Designing a minibinder for dTDP-4-dehydrorhamnose 3,5-epimerase

The target is dTDP-4-dehydrorhamnose 3,5-epimerase from Actinomycetota, and the binder has 91 residues. All structures and effects on binding described here are computed, not measured in a laboratory.

Target sequence: MKYTELGVAGVHLVELEPFTDDRGAFARSFDADEFEARGMRPRVAQCNTSWNHRAGTLRGLHLSLPGHPESKFIRCTRGAIVDVAVDVRPDSPTYLKHVQVELSADNRHGLYLPPHLAHAYITLTDDTEVLYMVSVPYAPGAEMGYPYDDPAFGIRWPREVAVISDKDASWPAFDAEANAALFAAGVSA

Starting design: GDDDFEGYTPEQREEAKEFKREFNEFKKLVEAEGLKMTKSAELFLQPILFMPKEGRPLVLEVAEKRKGKDAEKMKKIAKIFKKYVKELLAR

Predicted starting complex, target first:
Amino acid sequence: MKYTELGVAGVHLVELEPFTDDRGAFARSFDADEFEARGMRPRVAQCNTSWNHRAGTLRGLHLSLPGHPESKFIRCTRGAIVDVAVDVRPDSPTYLKHVQVELSADNRHGLYLPPHLAHAYITLTDDTEVLYMVSVPYAPGAEMGYPYDDPAFGIRWPREVAVISDKDASWPAFDAEANAALFAAGVSA
Amino acid sequence: GDDDFEGYTPEQREEAKEFKREFNEFKKLVEAEGLKMTKSAELFLQPILFMPKEGRPLVLEVAEKRKGKDAEKMKKIAKIFKKYVKELLAR
């Protein structure tokens, strides 16, 4: 696999290196030793799949609290999405920067997110499926989020939102001091 | 309910049940003060209630100074929770 670090610290684009023959191709799509060698979390605790009926379905922005170090490795297995990660880590050299990447069944790209980034995607096609691997088990109290359209982030979404859950429409606005306090409390405890 | 904890270890289930009990106790206090627990208010509380108890005072002090949209409601909720934490420590 080919790894490229993007404009948010620790975020990697992962491209397949297929072995092609007359039947099609074979490619390794996850390798724990390659992840570990690059400082990426190699553990897969759970795999999640989301199915999206309509183009313009938005999920996010979601993150885990600092005490719950959830990394994500994301692929679009049917259709296409734009995937966004926002750096809300107060001490990061890329604080409040974001990356925006198209993931599709056609490009077969993977996106690795280190823990504690705010993550969202919007679907570009109907009947879009997303698979993501997470490094820790789901913990219902450990999830928080920020609005996908918060002016603090400056995200330029590629289309209008057609479908969003009540939960994802209800995240409290980003507040830099409140965010920093959550990280400080998680470290000092 | 309890089926929300499917796939947890026994230790994770006990932690999640204690978190749920604490959340419900605090929700009653907020409602007793005449505030409505909207979805946004619940989502504001989740990180405060999930973190280690020792970290809550710092986050609550910052929350009491919150500015912008819905800040007055979030400040009131933070003050109620601060009183709850103080009363719990006095036991």

The starting binder lays helix 2 across the target, with Lys39, Ser40 and Leu43 around target Ser170, and Pro47 and Phe50 against target Leu65. Helix 3 and its flanking loops follow the target from Ala173 to Ala189, while binder Tyr8 and Phe19 meet the target loop spanning Tyr138 to Gly141. Each variant is compared with the parent sequence, the best design up to that point.

1. Relative to the parent sequence, is F50R a tighter or a looser binder? Prediction: Neither; affinity is about the same. In helix 2, Phe50 rests on target Leu65, Gly141 and Ala142. Arginine keeps only Gly141 of these but hydrogen-bonds to the backbone of target Pro140, plausibly an even trade. The mutation is not kept.

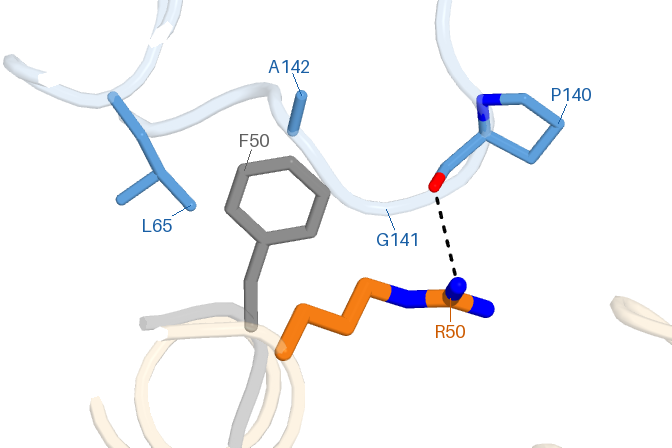
F50R near target Leu65, Pro140, Gly141 and Ala142, with the old side chain gray, the new one orange and target residues blue. The close-ups each come from a single predicted structure, whose polar contacts are dashed; the text follows the consensus of the predictions, so the two can differ.

2. Evaluate F50Y+L58I+F81M: better binder, worse binder, or equivalent? Prediction: Better binder. Tyr50 preserves the ring and its contacts. Ile58 in helix 3 loses leucine's contact with target Ala181, and position 81 in helix 4 stays off the interface. Binder Ala16, Gln46 and Pro47 newly touch target Pro140, Gly141 and Met144, respectively. A closer overall fit may explain the gain, though no single mutation can be credited. This becomes the parent sequence.

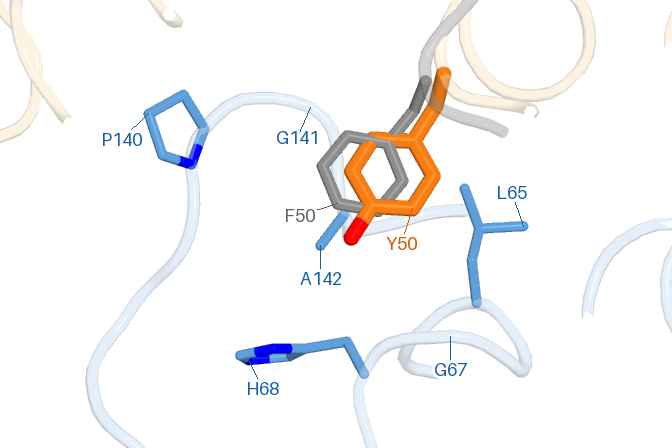
F50Y near target Leu65, His68, Pro140, Gly141 and Ala142.

3. For F5I+F19N+L43S, which way does binding change, if at all? Prediction: Downward; binding deteriorates sharply. In the parent, binder Phe5 in the opening loop touches target Tyr138, Phe19 in helix 1 covers target Gly141, and Leu43 in helix 2 lies against target Lys167, Ser170 and Trp171. The variant cannot be placed reliably on the target. Shrinking three hydrophobic side chains at once probably removes too much packing, and the parent stays.

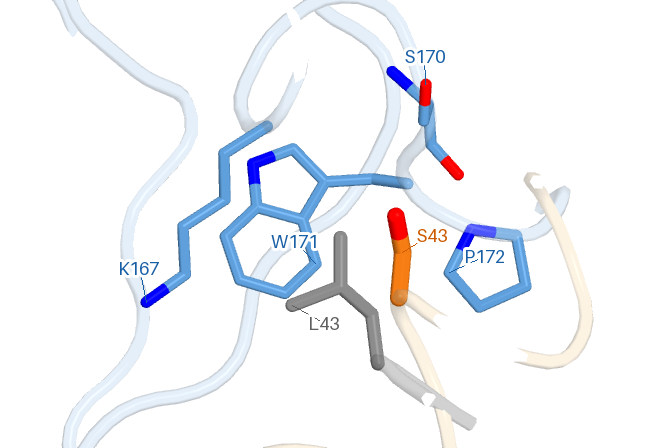
L43S near target Lys167, Ser170, Trp171 and Pro172.

4. Would A41Q+M51L be preferred over the parent sequence for engaging the target? Prediction: Yes, it binds better. Position 41 in helix 2 makes no lasting target contact either way. Leu51, in the following loop, meets target Leu65, Leu182 and Ala185 as methionine did, and its less flexible side chain may suit this nonpolar patch. Binder Phe44 and Ile58 gain target Ala178 and Ala181, respectively, while Phe19, Lys39 and Ser40 lose some packing. The two mutations share the credit and are carried forward.

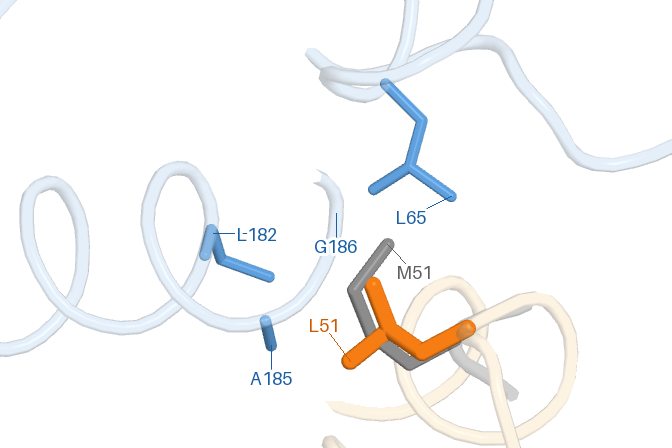
M51L near target Leu65, Leu182, Ala185 and Gly186.

5. Does L43V lose affinity for the target? Prediction: Yes, a great deal is lost. Valine still touches target Ser170 and Trp171 but no longer reaches Lys167, and new contacts by binder Pro47 and Val62 do not compensate. Leucine's length seems to matter, although valine's poorer fit to a helix could contribute. Leu43 stays.

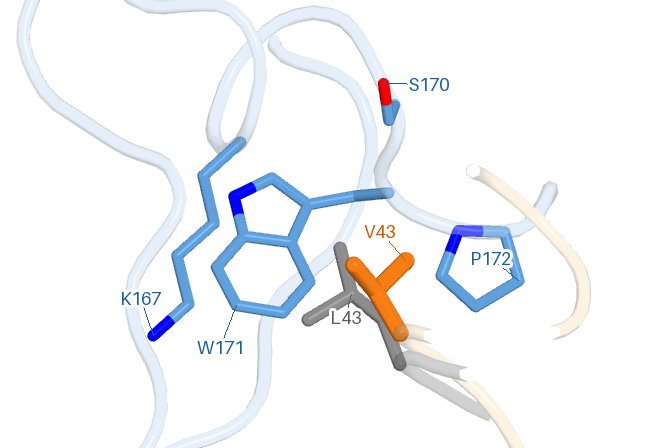
L43V near target Lys167, Ser170, Trp171 and Pro172.

6. Statement: S40K+R66W would impair recognition of the target. True? Prediction: True, and severely. Binder Ser40 hydrogen-bonds to the backbone of target Ser170, whereas lysine lies against target Trp171 and Pro172. Arg66, in the loop after helix 3, bonds to the backbone of target Ala173 and forms a salt bridge with Asp175; uncharged tryptophan makes no stable contact. Binder Leu51 also leaves target Leu65 and Leu182. Losing both polar attachments is a likely cause, and the pair is discarded.

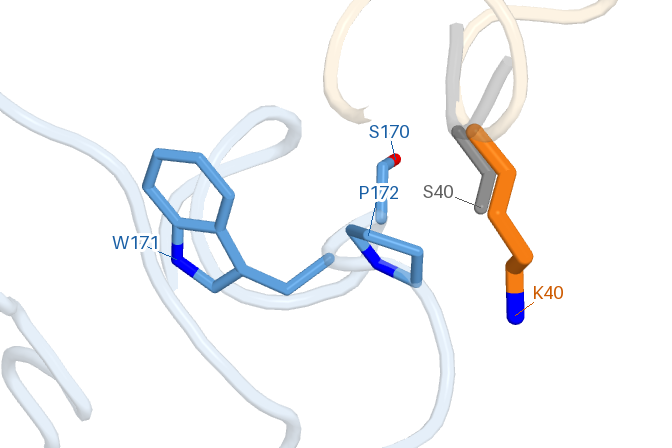
S40K near target Ser170, Trp171 and Pro172.

7. Is D4H+L43N a tighter or a looser binder than the parent sequence? Prediction: Looser. Binder Asp4 in the opening loop has no lasting contact, and histidine only grazes target Tyr138. Asn43 keeps target Trp171 and hydrogen-bonds to the Ser170 backbone, but misses Lys167. Binder Ser40 loses its own bond to that backbone, and Leu51 loses target Leu65. A polar group appears not to replace leucine's packing, though His4 may share the blame. Neither is kept.

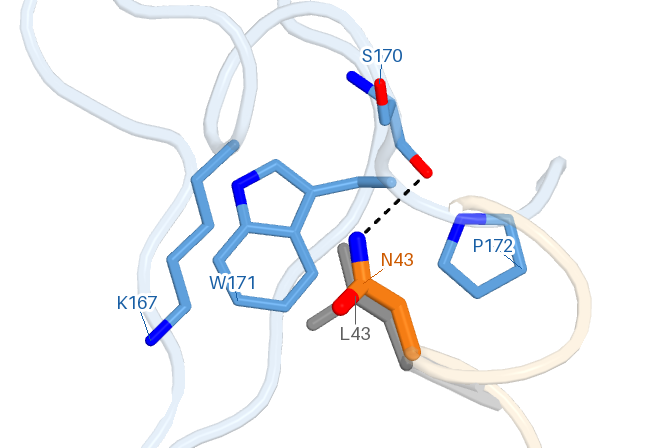
L43N near target Lys167, Ser170, Trp171 and Pro172.

8. Evaluate V59A: better binder, worse binder, or equivalent? Prediction: Worse binder. Val59 in helix 3 sits against target Ala181 and Leu182, which alanine only brushes, and binder Leu51 again leaves target Leu65. Removing two methyl groups probably leaves a gap between the helices. Val59 stays.

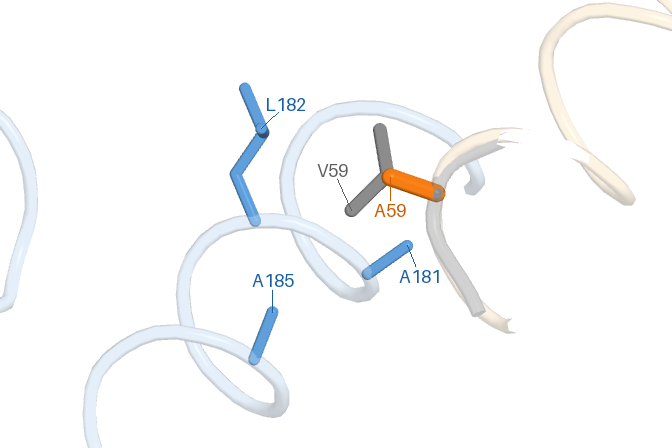
V59A near target Ala181, Leu182 and Ala185.

9. For Y50R, which way does binding change, if at all? Prediction: Upward; binding improves. Binder Tyr50 covers target Pro140 and Gly141, and arginine touches only Gly141. However, binder Phe19, Pro47 and Val62 regain target Gly141, Leu65 and Ala181, respectively, while Arg66 loses its backbone hydrogen bond. The flexible side chain may let its neighbours settle. Variant 1 differs in comparing arginine with phenylalanine, in another background. This becomes the parent sequence.

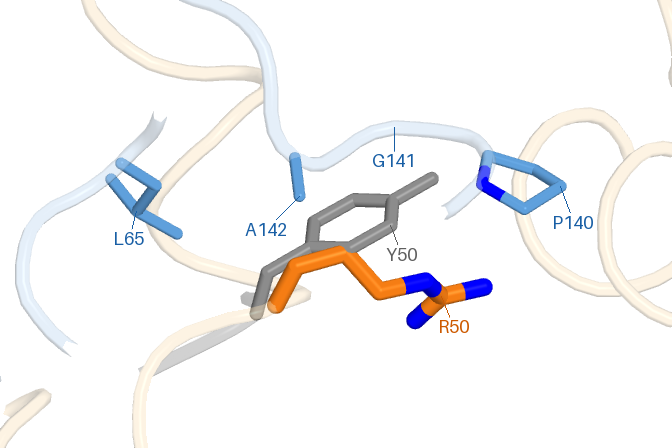
Y50R near target Leu65, Pro140, Gly141 and Ala142.

10. Would F44V be preferred over the parent sequence for engaging the target? Prediction: No, the parent binds better. Phe44 in helix 2 spans target Pro172 and Ala178, while valine reaches only Pro172. Binder Arg50 and Arg66 gain hydrogen bonds to the target backbone, but the salt bridge to target Asp175 breaks. The ring seems to fill space that valine cannot, and it stays.

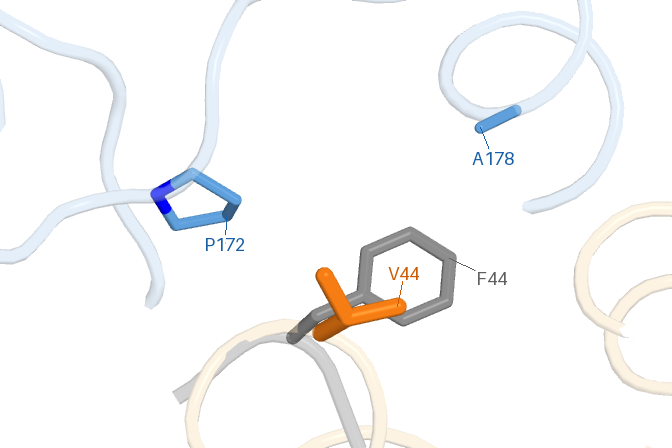
F44V near target Pro172 and Ala178.

11. Does R50Y+I58L+R66K lose affinity for the target? Prediction: Yes, affinity is lost. Binder Tyr50 adds target Pro140, Leu58 shifts from target Ala181 to Ala184 and Ala185, and Lys66 keeps the salt bridge to target Asp175. Binder Phe19 and Val62 lose contacts they gained in variant 9, so undoing that mutation may be explanation enough. The parent stays.

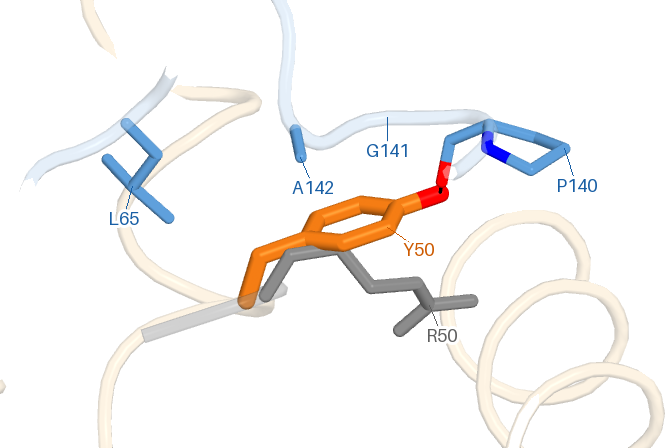
R50Y near target Leu65, Pro140, Gly141 and Ala142.

12. Statement: F5Y+R50Y would impair recognition of the target. True? Prediction: True, recognition is impaired. Binder Tyr5 loses phenylalanine's contact with target Tyr138, while Tyr50 spreads over target Leu65, Pro140, Gly141 and Ala142. That broader packing brings no net benefit, and either mutation could be responsible. Both are dropped.

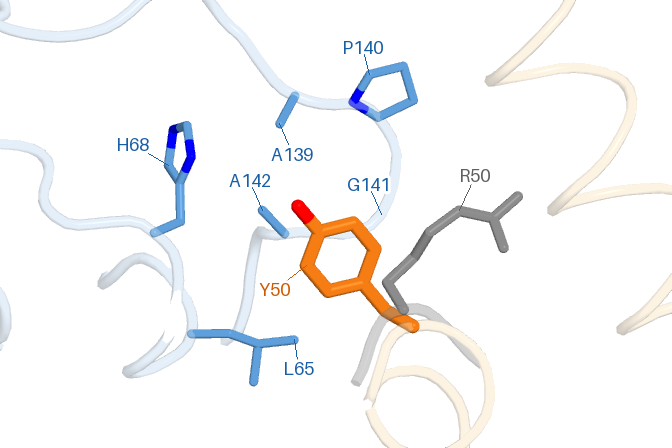
R50Y near target Leu65, His68 and Ala139 to Ala142.

13. Is R50Y+I58L a tighter or a looser binder than the parent sequence? Prediction: Looser. Binder Tyr50 again spreads widely and also hydrogen-bonds to the backbone of target Pro140. Leu58 adds target Ala184 to Ala181, while binder Val62 loses Ala181. These contacts do not readily explain the decline, but it agrees with the other comparisons of tyrosine and arginine at position 50. The parent stays.

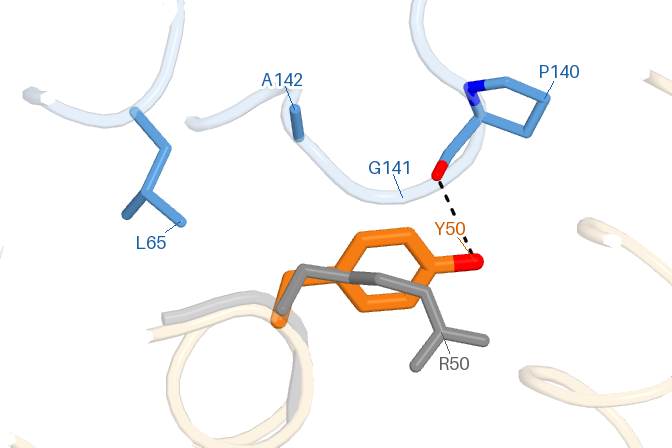
R50Y near target Leu65, Pro140, Gly141 and Ala142.

14. Evaluate P52L: better binder, worse binder, or equivalent? Prediction: Much worse binder. Pro52, in the loop between helices 2 and 3, touches target Ala189, and leucine finds no lasting partner. Binder Leu51 loses target Ala185, and Ile58 and Val59 lose target Ala181, despite new backbone hydrogen bonds from binder Arg50 and Arg56. Proline's rigidity probably holds the loop and helix 3 in position. It stays.

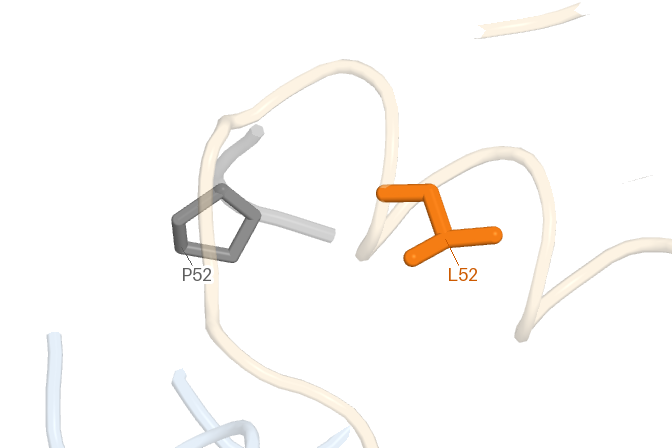
P52L, with the old binder laid onto the new pose and no target residue close enough to be drawn.

15. For F5L+G55D, which way does binding change, if at all? Prediction: Downward; binding deteriorates. Binder Leu5 loses target Tyr138, which binder Asp4 now touches. Gly55 in helix 3 only skims target Ala185 and Ser188, whereas aspartate presses on Ala185. Binder Leu51 and Ile58 lose packing, and Arg66 trades its salt bridge for a backbone hydrogen bond. A charge beside this nonpolar surface may be unfavorable, but its effect cannot be separated from losing Phe5. Neither is kept.

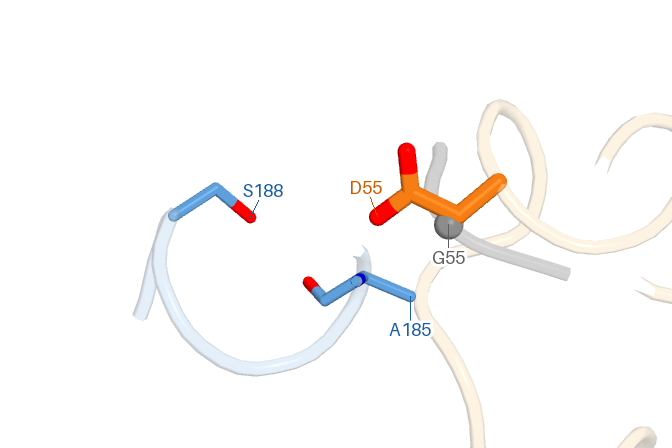
G55D near target Ala185 and Ser188.

The best design overall is variant 9, which carries A41Q+F50R+M51L+L58I+F81M relative to the start. It is predicted to bind far better than the starting design, with a confidently modelled interface.

Final design: GDDDFEGYTPEQREEAKEFKREFNEFKKLVEAEGLKMTKSQELFLQPILRLPKEGRPIVLEVAEKRKGKDAEKMKKIAKIMKKYVKELLAR

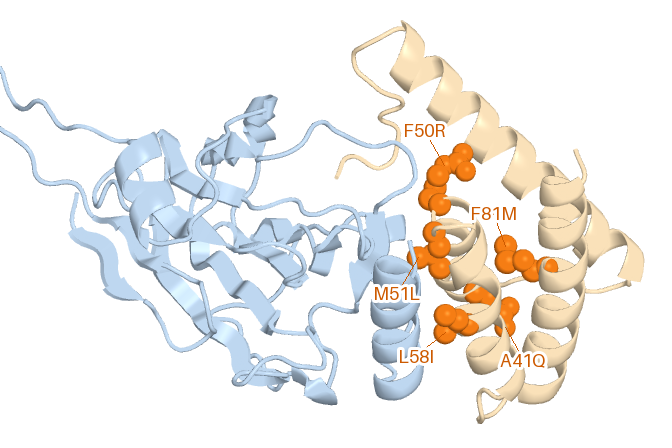
The final complex, with the target pale blue, the binder pale orange and side chains that differ from the start as orange spheres.

For this target, the predictions favor well-fitted hydrophobic side chains: binder Leu43 against target Lys167, Ser170 and Trp171, Phe44 across target Pro172 and Ala178, and Val59 on target Ala181 and Leu182. Binder Leu51, Ile58 and Val62 extend that nonpolar face, and Pro52 appears to keep it aligned. At binder position 50, beside target Gly141, they favor arginine over tyrosine.

With less certainty, since these positions change only alongside others, they favor phenylalanines at binder positions 5 and 19 for the target's Tyr138 to Gly141 loop, Ser40 for the target Ser170 backbone, glycine at 55, and a positive charge at 66 facing target Asp175. The changes they argue against are shrinking positions 43, 44 or 59, making 43 polar, and replacing Pro52 with leucine.